Q: The target is the phage protein Gp37/Gp68 from Eubacteriales: MATWNPWHGCRKISPGCLNCYVYRRDAEFGKDSSIIARTSRFDLPVKRNRKGIYKLQTDEGTVYTCMTSDFFVEEADEWRPEAWRMIRERGDLHFVIITKRIHRFQVGLPKDWGEGYDNVTICCTCENQNRADYRLPIFLNLPIRHRTLIHEPMLERIEIRRYLATGLIEQVTCGGESGPEARICDYAWILDTMQQCVEYDVPFWFKQTGAKFKKGNRIYHIERKDQMNQAEKAGVNYRYERNIIK

The starting minibinder is: MTELERLVERFASVLEYHEEFLRNFRRAVENGTPQQERMALSILTIDFQFLVRNLEEIVRTAEEEA

Predicted complex (target, then binder):
Amino acid sequence: MATWNPWHGCRKISPGCLNCYVYRRDAEFGKDSSIIARTSRFDLPVKRNRKGIYKLQTDEGTVYTCMTSDFFVEEADEWRPEAWRMIRERGDLHFVIITKRIHRFQVGLPKDWGEGYDNVTICCTCENQNRADYRLPIFLNLPIRHRTLIHEPMLERIEIRRYLATGLIEQVTCGGESGPEARICDYAWILDTMQQCVEYDVPFWFKQTGAKFKKGNRIYHIERKDQMNQAEKAGVNYRYERNIIK
Amino acid sequence: MTELERLVERFASVLEYHEEFLRNFRRAVENGTPQQERMALSILTIDFQFLVRNLEEIVRTAEEEA
């Protein structure tokens, strides 16, 4: 799995931001996550080594993009055009962009964007029903070639059947909230989302449990190192192809 | 939280982003292609339709709880 973080930092704009792992991690190192700045890895996709070979390589071809910020944050408006150019140059890589800012998708799109670059997946975050009902109608009407949906952190049961019925969402992912103050992720919500995905034949991935996981009447406190493994053990994944390292 | 309070929060969340959709449409008219302008208007229309439906639901719920 490859990661590219062209800028770092984010403003909290969504219910899922309350206990954000980036803010907690930055605070441990004395950094203010609300300061949004380009990183030294801004041009990583087009950097070459001394032999002229691109430094950014992956066996699976997938690059998780802007994971310590949001690709569509306003401060990045002056940087994002060059980031799009670099993505276009690296058509051999598939860039996955997870965002809580789908309403800003149209700002500064390249003129050659068309119906979407073939090597870009946009993953829309919806932590609760209000966010799903607001973001998904917009998301489904934007010129995006590859769309996925993520409930991470998943904060309640979310009904998405009418959005899955469009056939435009290629995968749904669920995950709990991390950290010592994590809100509960209820297994019933995971099962319900899986059932919705099976009904519409959409791939489903239970990525990780979060730190505080409810199953029936019991609440489990699950250490970070175990959260992905415990989710896999639940055996609720559907048509999910494991092409992602870790 | 009451049903009315829940609906008002949903309405507020739509208003929160409405200004950005208006700005995006204005930018597309000023500097965009005809396709970009049409897309921005379509998206703004979806946003307005959601806003109107939410307001109507708020009114009905407020009348029922009165």

All structures and binding outcomes here are predicted rather than measured.

The first candidate is p.Ser13Ala/p.Asn24Phe/p.Ile46Met. The binder's Ser13 grazes target Arg131, Asn24 skims Gln106 and Val107, and Ile46 rests on Pro137 and Asn141. What happens?

A: It comes out behind the starting design in the prediction. No reliable binding arrangement emerges, and no single mutation can be blamed.

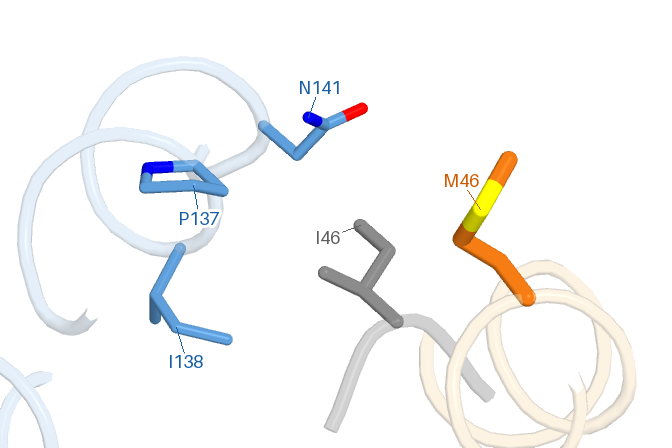
Mutation p.Ile46Met overlaid on the earlier pose near Pro137, Ile138 and Asn141, with the old side chain gray, the new orange and target residues blue. The close-ups each come from a single predicted structure, whose polar contacts are dashed; only those that persist from model to model count as bonds in the text.

Q: What about p.Tyr17Phe/p.Phe21Leu/p.Phe50Ser? Tyr17 contacts target His103 and Tyr134, Phe21 meets His103 and Ile138, and Phe50 covers Asp133 and Tyr134.

A: This comes out behind, without a dependable pose. Trimming these aromatic side chains together may remove too much packing.

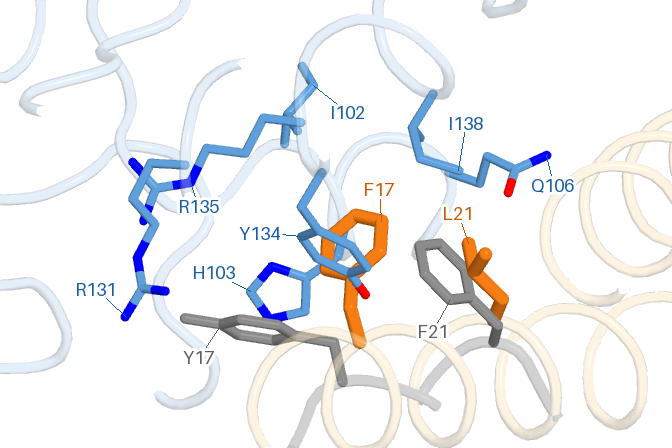
Mutations p.Tyr17Phe/p.Phe21Leu overlaid on the earlier pose near His103, Tyr134 and Ile138.

Q: And p.Asn24Met alone, where asparagine skims target Gln106 and Val107?

A: The prediction puts it behind and cannot place it confidently. A small polar residue may suit this spot better.

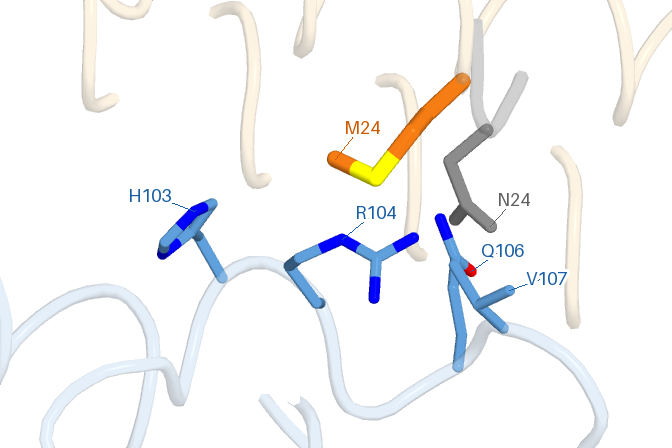
Mutation p.Asn24Met near target Gln106 and Val107.

Q: Next is p.Arg6Lys/p.Tyr17Phe/p.Asn31Val. Arg6 has no stable contact, Tyr17 touches target His103 and Tyr134, and Asn31 brushes Lys111.

A: It comes out level. Phe17 keeps the same partners, suggesting the hydroxyl is dispensable, while Lys6 and Val31 make no lasting contact. The starting design remains the current lead.

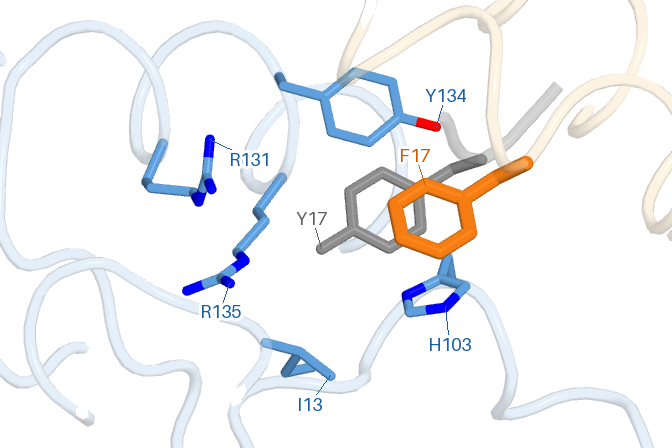
Mutation p.Tyr17Phe beside target His103 and Tyr134.

Q: How does p.Phe50Glu fare, replacing the ring against target Asp133 and Tyr134?

A: It ties and is not kept. Glu50 leans on target Pro137, and the binder's Arg10 gains a salt bridge to Asp133, perhaps offsetting the lost ring.

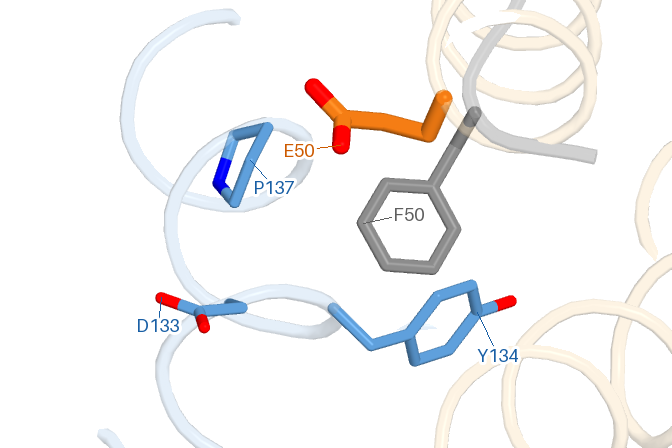
Mutation p.Phe50Glu near target Asp133, Tyr134 and Pro137.

Q: Consider p.Arg27Gln/p.Ala40Asp/p.Phe50Tyr. Arg27 grazes target Val107, Ala40 brushes Gln106, and Phe50 covers Asp133 and Tyr134.

A: It falls behind, with no trustworthy pose. Placing an acid near the target while removing a positive charge might hurt, but the effects cannot be separated.

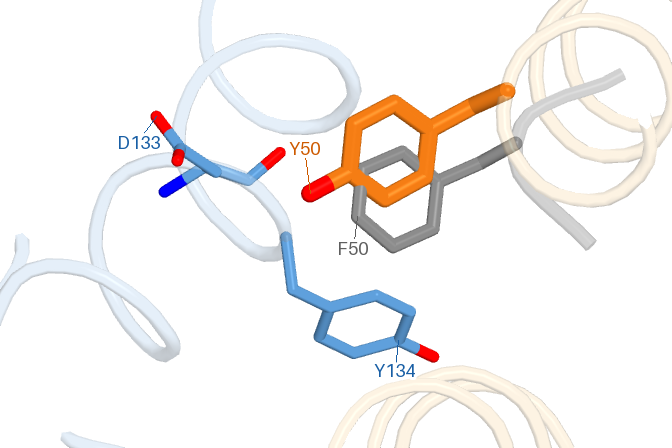
Mutation p.Phe50Tyr overlaid on the earlier pose beside Asp133 and Tyr134.

Q: What does p.Phe21Tyr do to the ring touching target His103 and Ile138?

A: The prediction is level, so the current lead stays. Tyrosine keeps both contacts, and its hydroxyl apparently adds little.

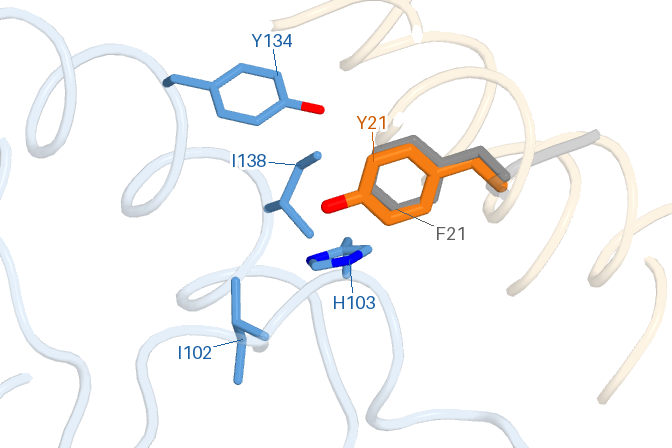
Mutation p.Phe21Tyr near target His103 and Ile138.

Q: And p.Asp47His, where aspartate only just reaches target Tyr134?

A: It comes out far ahead in the prediction and becomes the current lead. His47 lies against Tyr134 and hydrogen-bonds to it, so a polar ring probably suits this aromatic partner better than a short acid. Elsewhere, the binder's Gln35 bonds to the backbone of target Gly114 and Met39 gains Phe105 and Leu109, though some packing against Ile138 is lost.

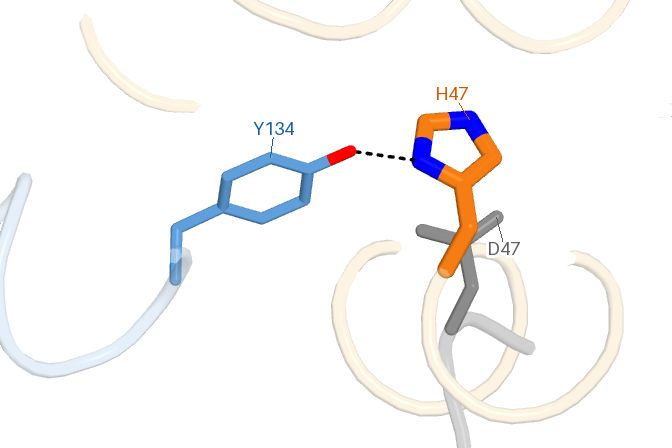
Mutation p.Asp47His beside target Tyr134.

Q: Next comes p.Tyr17Leu, changing the ring that touches target His103 and Tyr134.

A: This lands far behind. Leu17 keeps Tyr134 but loses His103, and the binder's His47 stops packing against Tyr134. With its present neighbours, leucine seems unable to span both target rings.

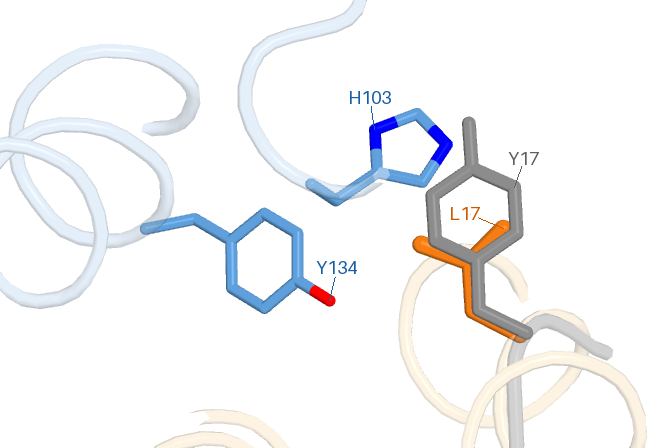
Mutation p.Tyr17Leu near target His103 and Tyr134.

Q: What of p.Asn24Asp/p.Ile43Leu/p.Ile46Ala? Asn24 now touches target Gln106, Ile43 meets Gln106 and Leu142, and Ile46 covers Pro137, Ile138 and Asn141.

A: The prediction places it far behind. Asp24 forms a salt bridge with target Arg104 and Leu43 meets Ile138, but Ala46 hardly reaches Ile138. The binder shifts, losing hydrogen bonds to Asn130 and Asn141. Lost bulk at position 46 is a plausible, unisolated cause.

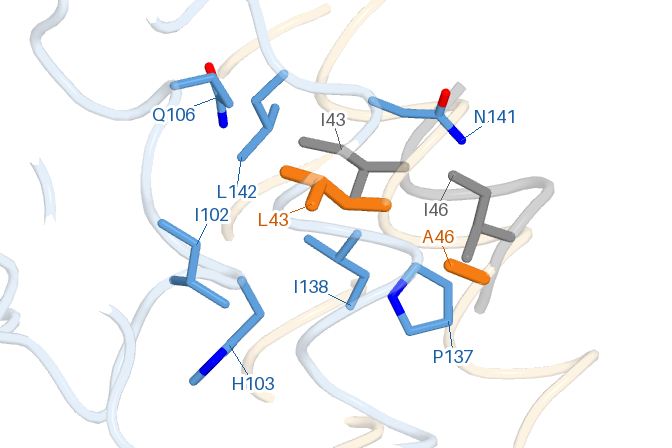
Mutations p.Ile43Leu/p.Ile46Ala near target Pro137, Ile138, Asn141 and Leu142.

Q: And p.Ile46Phe, at that same patch of Pro137, Ile138 and Asn141?

A: It comes out ahead and is the new current lead. Phe46 spans target Tyr134, Pro137 and Ile138, so the broad ring probably covers this hydrophobic helix face better.

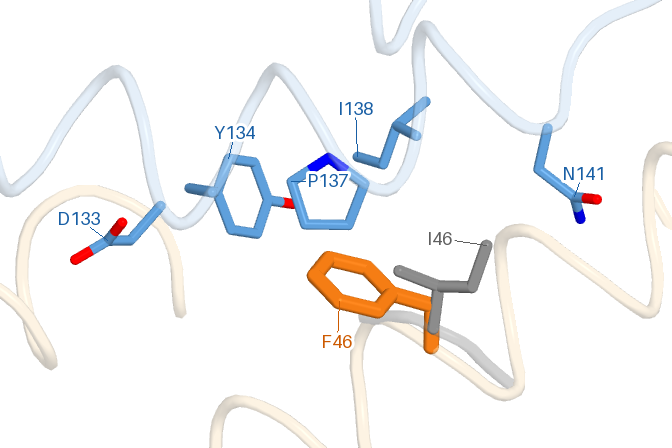
Mutation p.Ile46Phe near target Tyr134, Pro137 and Ile138.

Q: What follows from p.Gln35Glu, where glutamine hydrogen-bonds to the backbone of target Gly114?

A: The candidate drops behind. Glu35 holds no stable contact, probably because glutamate cannot donate a hydrogen bond to a backbone carbonyl as glutamine can.

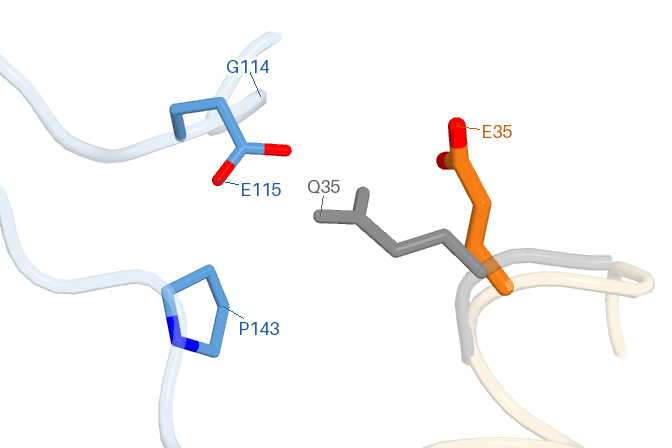
Mutation p.Gln35Glu near target Gly114 and Glu115.

Q: Now take p.Tyr17Leu/p.Phe21Val/p.Ile43Thr. Tyr17 touches target His103 and Tyr134, Phe21 meets His103, and Ile43 meets Gln106.

A: This comes out ahead in the prediction, and all three carry into the current lead. Leu17 now reaches both rings, Val21 grazes them, and Thr43 contacts His103 and Ile138. The binder's Glu20 gains a hydrogen bond to His103, and Arg23 a salt bridge to Glu74. Since Leu17 alone fell far behind, its smaller neighbours may let the helices settle differently around His103.

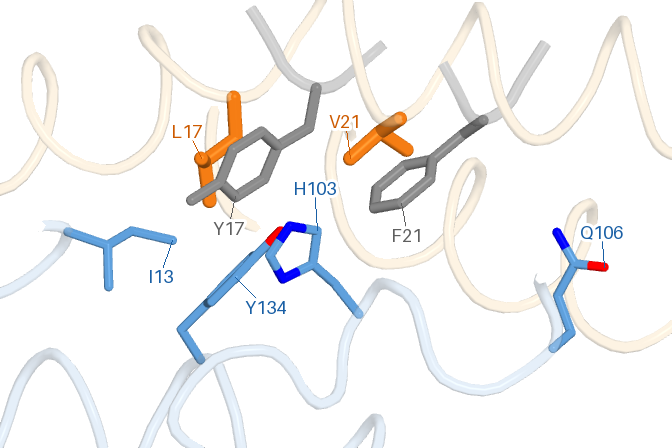
Mutations p.Tyr17Leu/p.Phe21Val near target His103 and Tyr134.

Q: What about p.Glu19Ala, at a residue with no lasting target contact?

A: It finishes far behind, and the pose becomes uncertain. The contacts do not explain this.

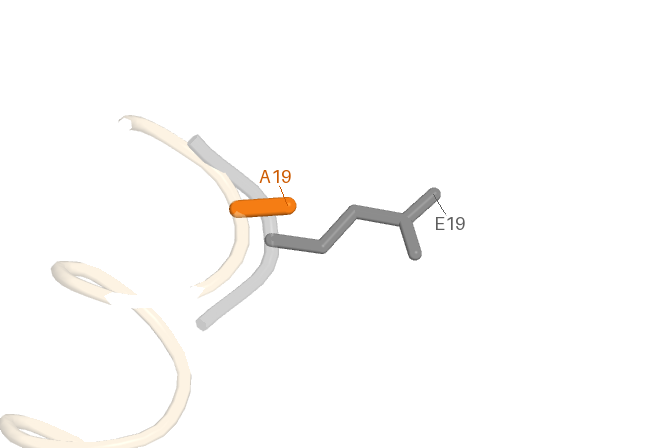
Mutation p.Glu19Ala overlaid on the earlier pose, with no target residue close enough to draw.

Q: And p.Phe46Trp, enlarging the ring on target Tyr134, Pro137 and Ile138?

A: It draws level and is not kept. Trp46 retains those partners and hydrogen-bonds to the Tyr134 backbone, but the binder's Thr43 loses Ile138, possibly cancelling the gain.

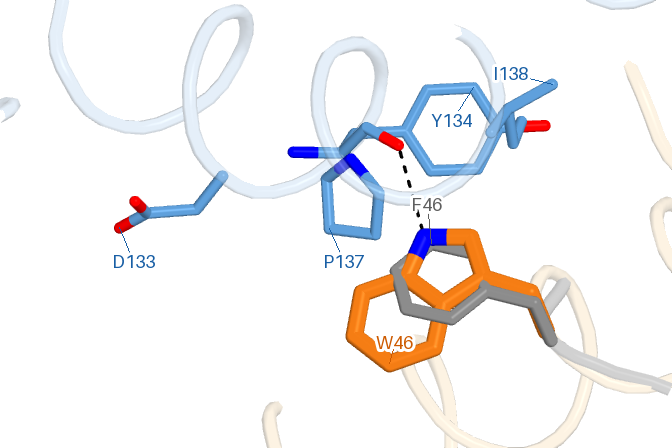
Mutation p.Phe46Trp near target Tyr134, Pro137 and Ile138.

Q: How about p.Phe25Tyr, where phenylalanine makes no stable target contact?

A: The prediction is essentially unchanged, as is the current lead. Tyr25 also stays clear of the target, which likely explains the tie.

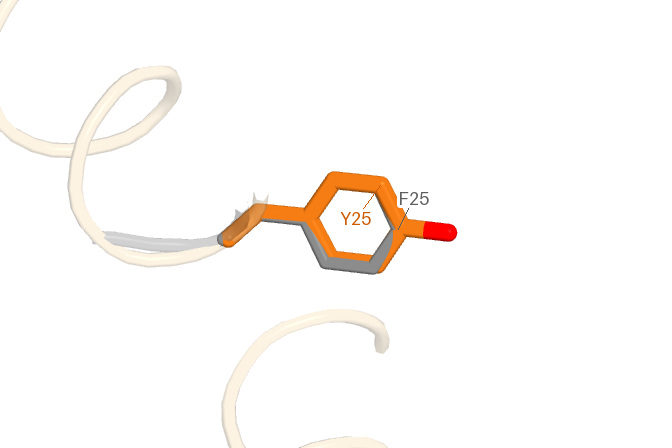
Mutation p.Phe25Tyr, with no target residue close enough to draw.

Q: What does p.Phe50Trp do, where phenylalanine covers target Asp133 and Tyr134?

A: It comes out even and is set aside. Trp50 hydrogen-bonds to Asn130 and lies against it, Arg131 and Tyr134. However, the binder's Val14 and Phe46 lose Tyr134, so contacts seem traded rather than added.

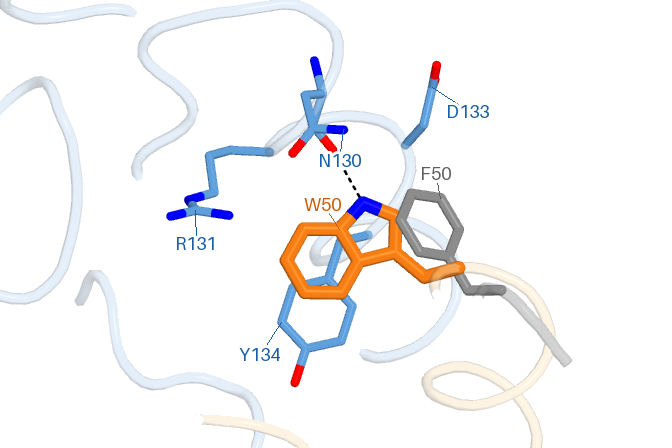
Mutation p.Phe50Trp near target Asn130, Arg131 and Tyr134.

Q: And p.Arg10Ala, where arginine rests against target Asn130?

A: It is level with the current lead, which stays. Ala10 still touches Asn130, suggesting the long charged side chain contributes little.

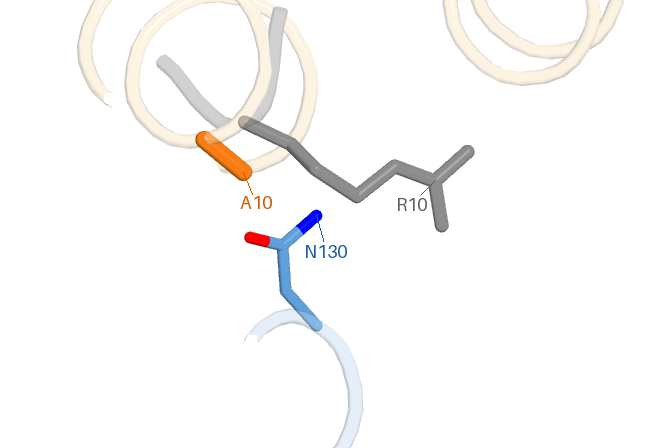
Mutation p.Arg10Ala beside target Asn130.

Q: Which design is best overall?

A: The one carrying p.Tyr17Leu/p.Phe21Val/p.Ile43Thr/p.Ile46Phe/p.Asp47His comes out far ahead of the start, with a confidently predicted interface: MTELERLVERFASVLELHEEVLRNFRRAVENGTPQQERMALSTLTFHFQFLVRNLEEIVRTAEEEA

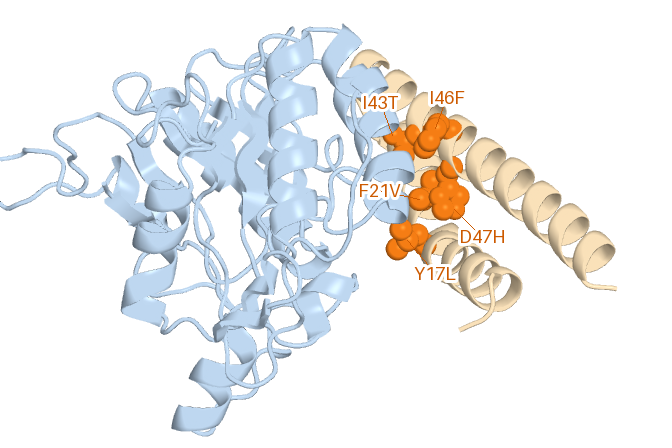
The final complex, with the target pale blue, the binder pale orange and side chains that differ from the start as orange spheres.

Q: What does this target want from a binder?

A: The predictions favor covering target Tyr134, Pro137 and Ile138 from the binder's second helix, with a large aromatic at 46 and histidine's hydrogen-bonding ring at 47. They favor a position 17 that reaches both His103 and Tyr134, using either a ring or leucine accompanied by Val21 and Thr43.

Around that core, binder Met39 sits among target Phe105, Leu109, Leu142 and Pro143, while Gln35 bonds to the Gly114 backbone. Binder Glu20 and Arg23 pair with target Arg104 and Glu74. Positions 10, 25 and 50 tolerate some substitutions without predicted gain.

The predictions disfavor an acid at 35, methionine at 24, leucine at 17 on its own and probably a very small residue at 46. They also favor keeping Glu19, although it makes no steady contact with the target.